# Binding a CENP-V/GFA domain with a minibinder

The site on this alphaproteobacterial CENP-V/GFA domain-containing protein mixes charged side chains, nonpolar groups and exposed backbone. A binder must displace water from that surface and repay the hydrogen bonds it breaks.

Target sequence: MERQGGCACGAVRYVVTGGPLRVGLCHCLTCRKRHGAPFNAFAAFRSDKVRVGGETQAWTGAEHGLIHGCAVCGAPLFWTAEGEGDGEIEIHLGGLDAIGQFTPQYEVWVKRREPWLPPLNVPQYVENRPAGMAT

Starting 94-residue minibinder: GKKLSAAEVLRKISKLKIKKLTVKLDGKSFTITKKQLKREIRKMLNAGKMKFTLETDDYRVTLSLNRKLGKITVKATRKSTGKSASRAVFLVLN

Here is the predicted structure of the unmutated complex.
Amino acid sequence: MERQGGCACGAVRYVVTGGPLRVGLCHCLTCRKRHGAPFNAFAAFRSDKVRVGGETQAWTGAEHGLIHGCAVCGAPLFWTAEGEGDGEIEIHLGGLDAIGQFTPQYEVWVKRREPWLPPLNVPQYVENRPAGMAT
Amino acid sequence: GKKLSAAEVLRKISKLKIKKLTVKLDGKSFTITKKQLKREIRKMLNAGKMKFTLETDDYRVTLSLNRKLGKITVKATRKSTGKSASRAVFLVLN
């Protein structure tokens, strides 16, 4: 099954195929500051499941990866693994054209969750998930 | 997943709507036109390389190709500070 998404202005588009490796909510400071919302909801895919077109501005905000936004409108879109971890891409759920496509399975960095935002009924992690589990 | 062939990469660069990529870092601009980009990527593919680096006195500029994502990245790094900036273009949905 294919799902489409992109930035607000249409200059960057993507198509994801099949199911994600994982879906999560992150409340860490970087997610809060880079995405404009006080959290980031994401779905991680193997890179070969994601087709992208367009130009992004990229920033090295996390080790081993680049955070991408649209080069025209600035919309934050996805994270790409680089180097040894270059097999994954994390799509921000807000870029998907349709709602309700993926449901978070866990929350990380919950110590920084806004007090008015109730937790989802899923596993809650104070910081990152345990070693050997990706974000 | 299938990575793009060398021929597919070059054809998709030609189809890009952009005319150039510009990376700005600390007031300095580094620009590559689409024609220059295609030429440099062709050289890299012919040499079996996925990266090319050019250095000036205080800057390193790296051109990278990821064939699985169809991603070309231009990254500038200022050697004295370690700061960097990047631009990427994705080819698959062109």

All structures and binding effects here are model predictions, not experimental findings. Each mutant was built on the running best; mutations always refer to the binder, and target residues are labelled as such.

## The target's acidic loop

The first mutant was M50R/N66T/K71M. Binder M50 and N66 had no steady partners, while K71 hydrogen-bonded to target T80. Against the starting design, it was predicted to bind much more tightly and became the running best. R50 formed a salt bridge with target E84, T66 hydrogen-bonded to the target G83 backbone, and M71 rested on target T80. Charge pairing and packing may both have helped.

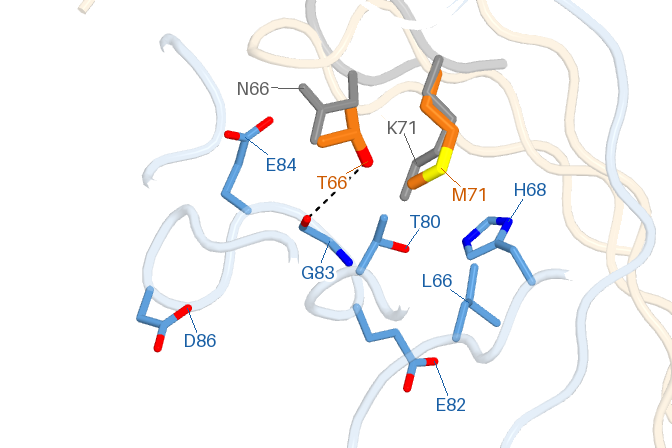
K71M and N66T near target T80, G83 and E84, with old side chains gray, new ones orange and target residues blue. These views use one predicted model apiece and draw its polar contacts as dashes; the discussion ignores those that don't recur across predictions.

## The paired strands

T66N/S86A changed the binder's partner for target G83 and a serine that lay against target A58, paired with its backbone. The prediction classed it as affinity-enhancing, and both mutations were kept. N66 preserved the bond to target G83, while A86 kept the pairing and added a backbone hydrogen bond to target Q57. Alanine may have seated the strand better, though it was not tested alone.

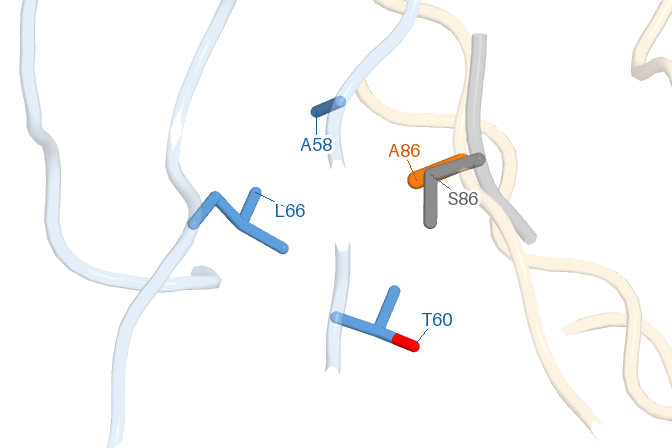
S86A near target A58, T60 and L66.

A85L enlarged a residue that only grazed target Q57, A58 and T60. In brief, predicted binding was far worse. No reliable bound arrangement emerged, so crowding of the paired strands is only a possible explanation.

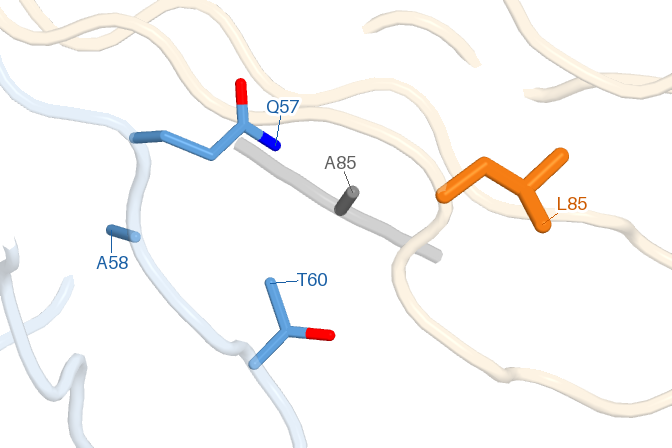
A85L, laid onto the earlier design's pose, near target Q57, A58 and T60.

## The flanking loop and strand

L69E replaced a leucine lying against target S47 and I89. Modelling suggested much poorer binding. E69 kept both contacts and hydrogen-bonded to target S47, but this probably could not repay the cost of stripping water from a charge beside nonpolar target I89.

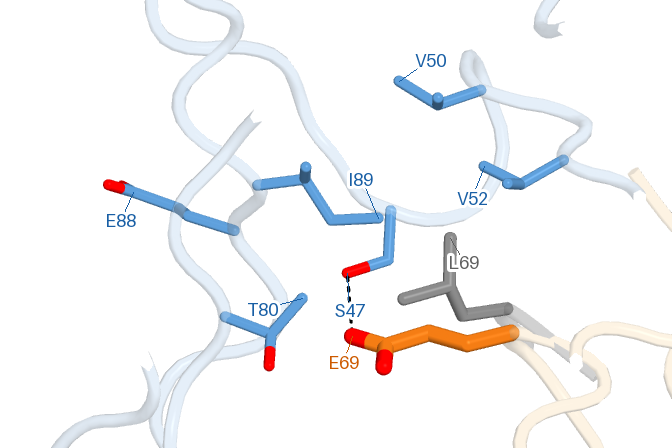
L69E near target S47, V50 and I89.

V9I/M71I altered a helix residue with no steady target contact and the methionine on target T80. The pair made the binder bind far worse in the model. Neither isoleucine held a steady contact, and binder N66 lost its bond to target G83. A shorter, branched side chain may have lacked methionine's reach.

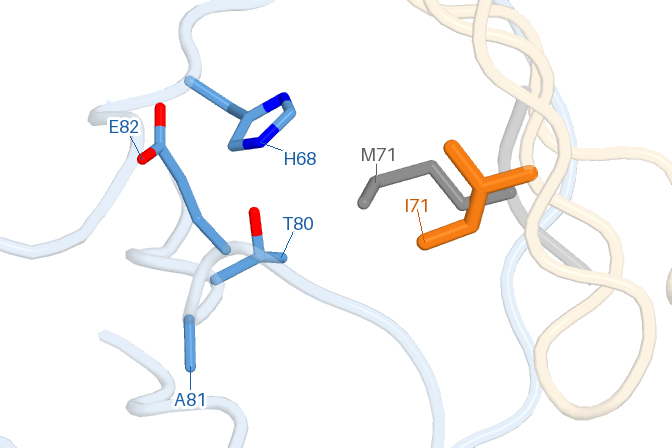
M71I near target H68, T80 and E82.

## The binder's tail

V92G removed a side chain that leaned on target R51. Introducing it gave tighter predicted binding and a new running best. G92 made a backbone hydrogen bond with target V52, and binder L93 gained contact with target G53 while leaving target Y14. Glycine's flexibility plausibly let the tail settle against the target strand.

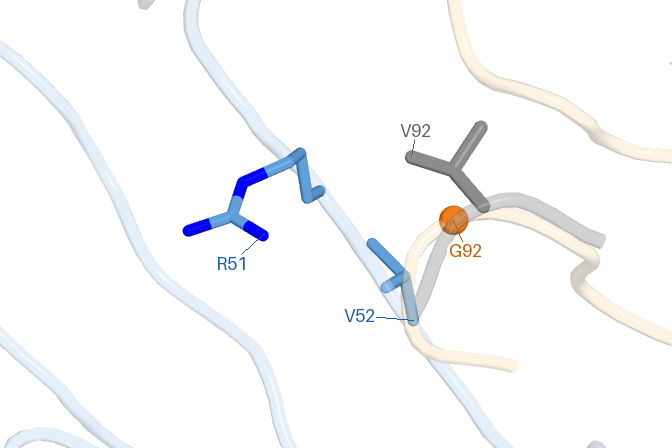
V92G near target R51 and V52.

In V89L/L93K, the original valine touched target E55, while the leucine covered target R13, R51, V52 and G53. Compared with the running best, this mutant was predicted to bind much more weakly. L89 still touched target E55, but K93 lay against target V15 and R51 and lost the backbone bond to target V52. The disturbed tail seemed the likelier cause.

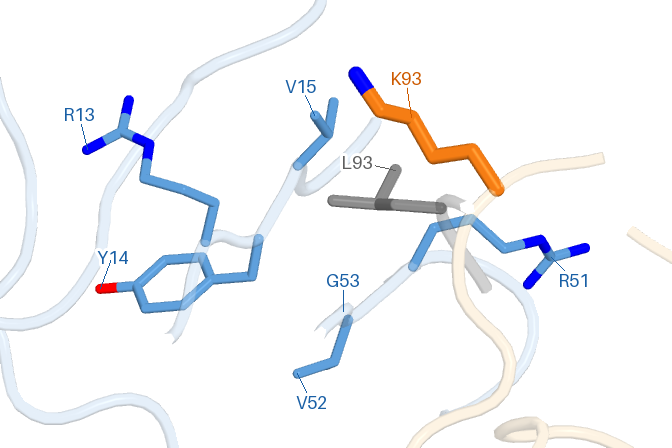
L93K near target R13, V15, R51 and V52.

L69M/L91Q replaced two leucines, the first now against target V50 and I89, the second just brushing target V52. Its computed class was strongly affinity-reducing. M69 shifted to target S47 and T80, while Q91 remained peripheral. Leaving the nonpolar patch may explain the loss, although position 91 could have contributed.

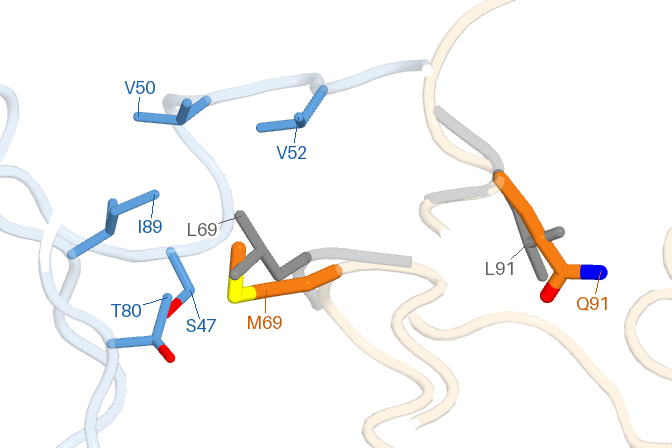
L69M and L91Q near target S47, V50, V52, T80 and I89.

## The strand edge and its surroundings

N66D/A88S/F90K changed three interface residues. N66 touched target G83 and E84, A88 paired with the target T56 backbone, and F90 nestled among target V52, G53, T56 and F78. The prediction, in short, was far worse. The model could not place the binder with confidence. Putting a charge in the aromatic ring's place was a plausible cause, but was not isolated.

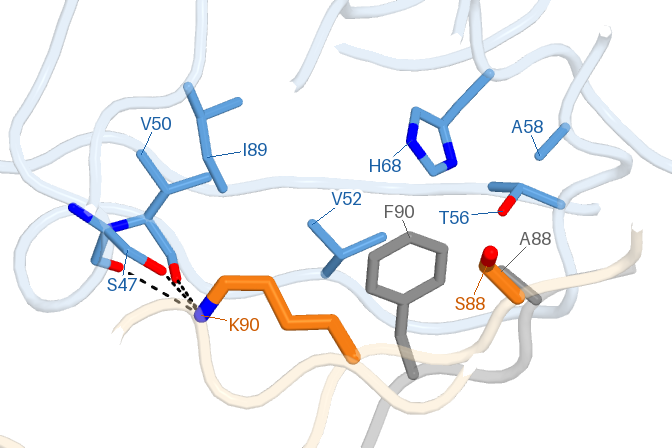
F90K and A88S near target V52, T56, A58 and H68.

L65E/M71L replaced a leucine that skimmed target E84 and the methionine on target T80. The calculation pointed to much poorer binding. E65 found no steady partner, L71 scarcely reached target H68 and T80, and binder R50 lost its salt bridge. Repulsion from the acidic loop and looser packing could each have mattered.

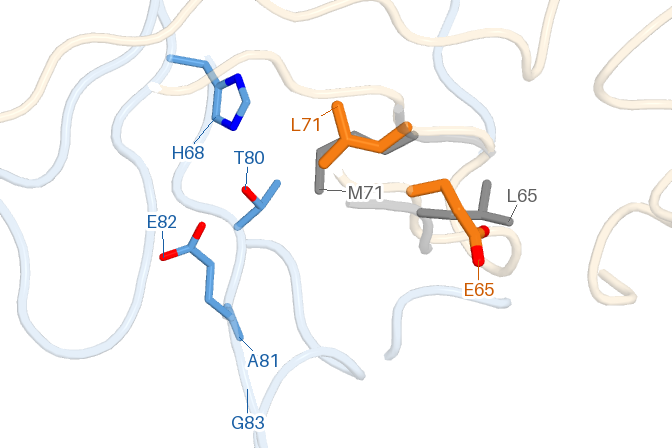
M71L and L65E near target H68, T80, E82 and G83.

L21V/L65V/A86S altered packing on target E55, a faint contact with target E84, and the alanine bonded to target Q57 and A58. Together they made predicted binding worse. Both valines had less contact than the leucines. S86 kept its pairing with target A58 but lost the bond to target Q57, consistent with a preference for alanine without proving it.

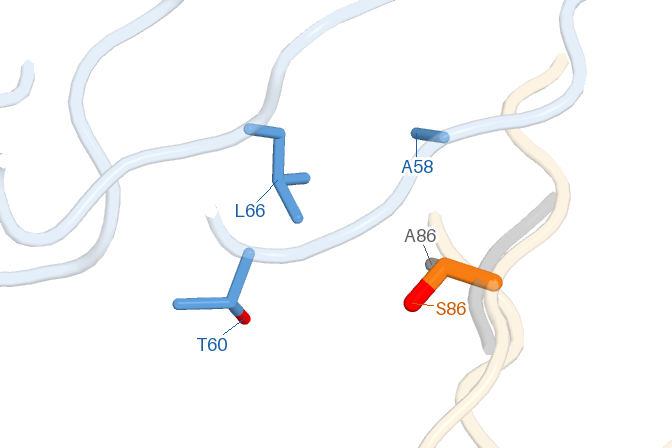
A86S near target A58, T60 and L66.

S64Q lengthened a side chain that hardly reached target E82 and G83. With it, predicted binding held about steady, and the running best stayed. Q64 packed against both residues, while binder K75 lost its packing on target E82, so one contact may simply have replaced another.

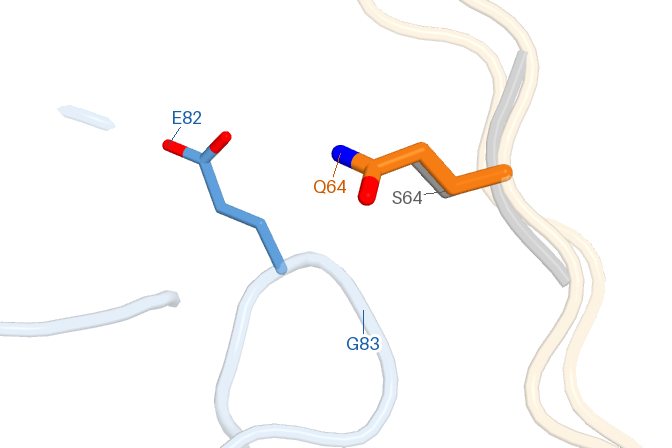
S64Q near target E82 and G83.

F90V removed the ring lying among target V52, G53, T56 and F78. Versus the running best, the mutant was expected to bind far more weakly. No dependable complex was modelled. Valine is also nonpolar, so this single mutation suggested that the site needed size or shape as well.

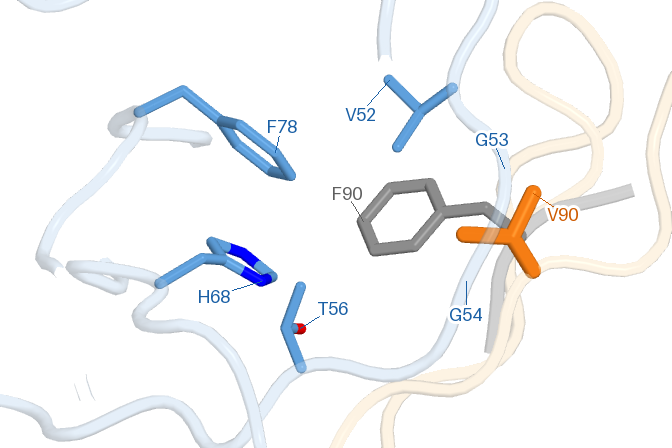
F90V near target V52, G53, T56 and F78.

L65Y/F90I changed the same ring and the leucine at the fringe of target E84. The model classed it as strongly affinity-reducing. Y65 stayed marginal, while I90 touched only target V52 and lacked phenylalanine's backbone bond to target G54. Isoleucine probably could not span the surface that the ring had covered.

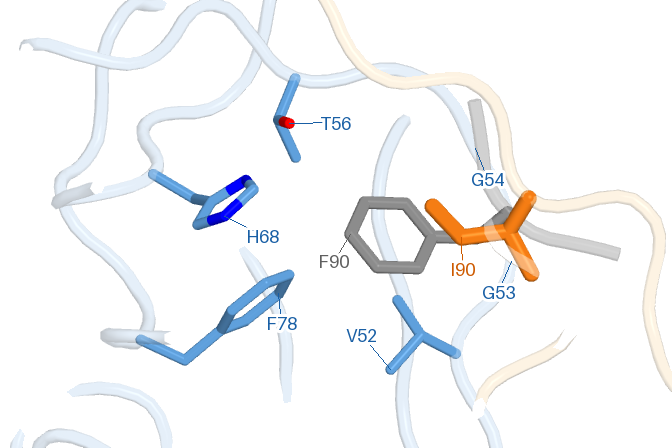
F90I near target V52, G54, T56 and F78.

## Loop and tail contacts

In R67Q/L93D, the arginine had bonded through its backbone to target E84, and the leucine had covered target R13, R51, V52 and G53. In a word, predicted binding was worse. Q67 kept the backbone bond, but D93 only brushed target V52 and G53. Like lysine, aspartate seemed a poor substitute for leucine's nonpolar bulk.

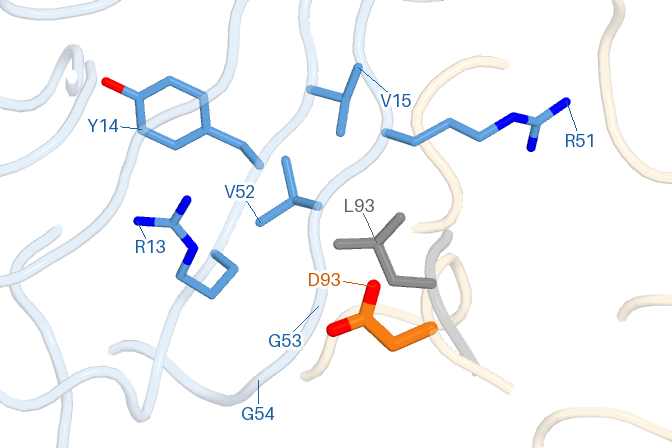
L93D near target R13, R51, V52 and G53.

K68R/A85L/L91E changed a lysine on target S47 and D48, an alanine grazing target Q57, A58 and T60, and a leucine grazing target V52. Modelling suggested far poorer binding. The binder's placement was uncertain. A85L alone had done the same, so little could be inferred about the other two mutations.

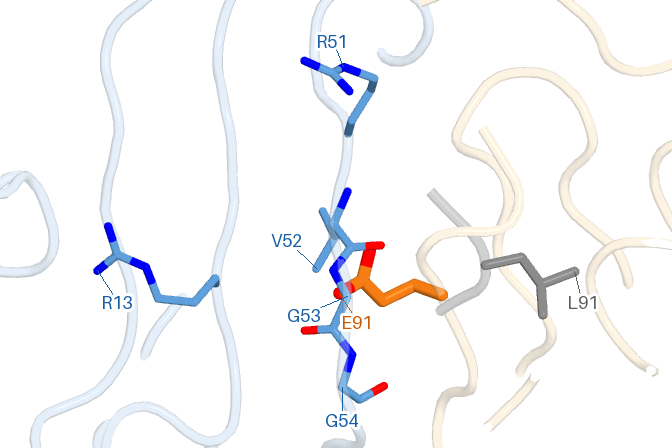
L91E, laid onto the earlier design's pose, near target R51, V52 and G53.

L69K/R87V replaced the leucine on target V50 and I89 and an arginine salt-bridged to target E55. These mutations made computed binding much worse. K69 touched target S47, T80 and I89 but left target V50, and V87 made only glancing contacts. A charge on the nonpolar patch and the missing salt bridge were both plausible costs.

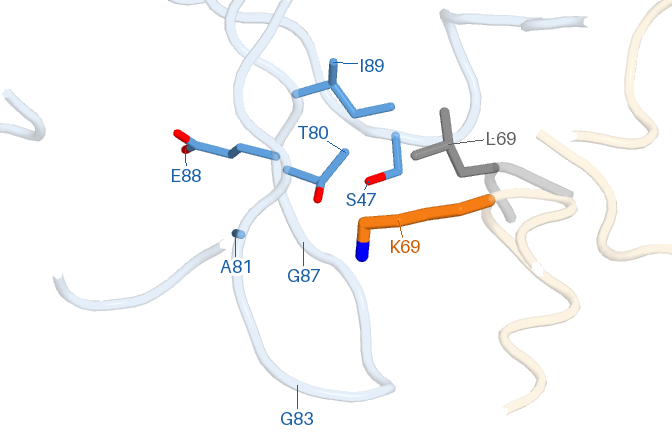
L69K near target S47, T80 and I89.

K68T replaced a lysine that rested on target S47 and D48, near the like charge of target R46. Introducing it left predicted binding about unchanged, and it was not kept. T68 retained both packing contacts. Any relief from repulsion may have been small, or offset as binder L69 left target V50.

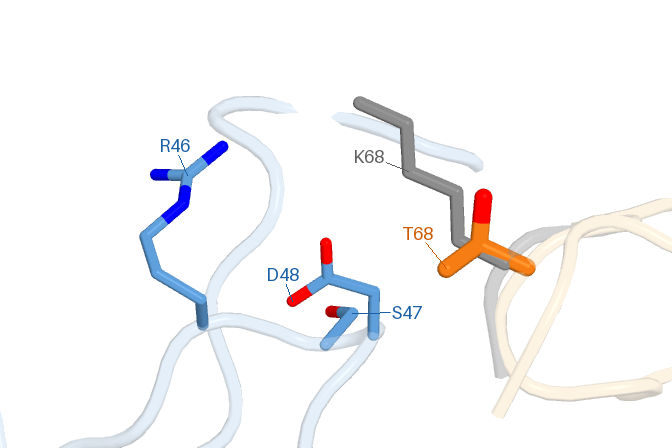
K68T near target R46, S47 and D48.

## The whole interface

The overall best carried M50R/K71M/S86A/V92G, with position 66 back at asparagine. Its interface was modelled confidently, and it was predicted to bind far better than the start.

Final sequence: GKKLSAAEVLRKISKLKIKKLTVKLDGKSFTITKKQLKREIRKMLNAGKRKFTLETDDYRVTLSLNRKLGMITVKATRKSTGKSAARAVFLGLN

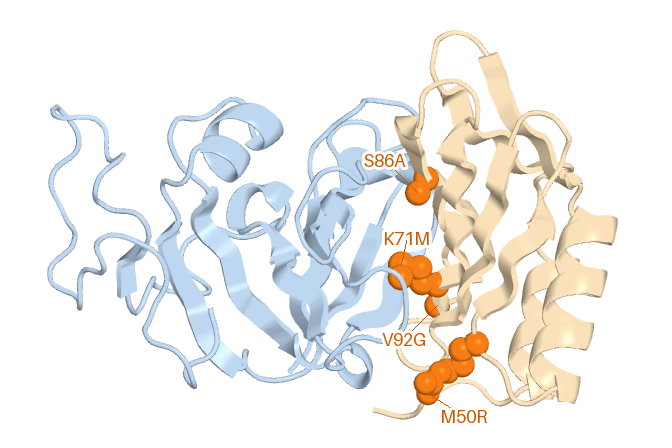
The final complex, with the target pale blue, the binder pale orange and side chains that differ from the start as orange spheres.

The predictions favor a binder whose positions 86, 88, 90, 92 and 93 pair with the target backbone from A58 to V52. Along this stretch they favor an aromatic ring at 90, alanine at 85, glycine at 92 and probably alanine at 86. Leucine suits the nonpolar contacts at 69. Combined mutations give less direct support to leucine at 93, methionine at 71 against target T80, and arginines at 50 and 87 opposite target E84 and E55.

Binder positions 64 and 68 tolerated the polar replacements tried. The predictions argue against bulk at 85, smaller branched side chains at 90, and charge at 69 or, less certainly, 93.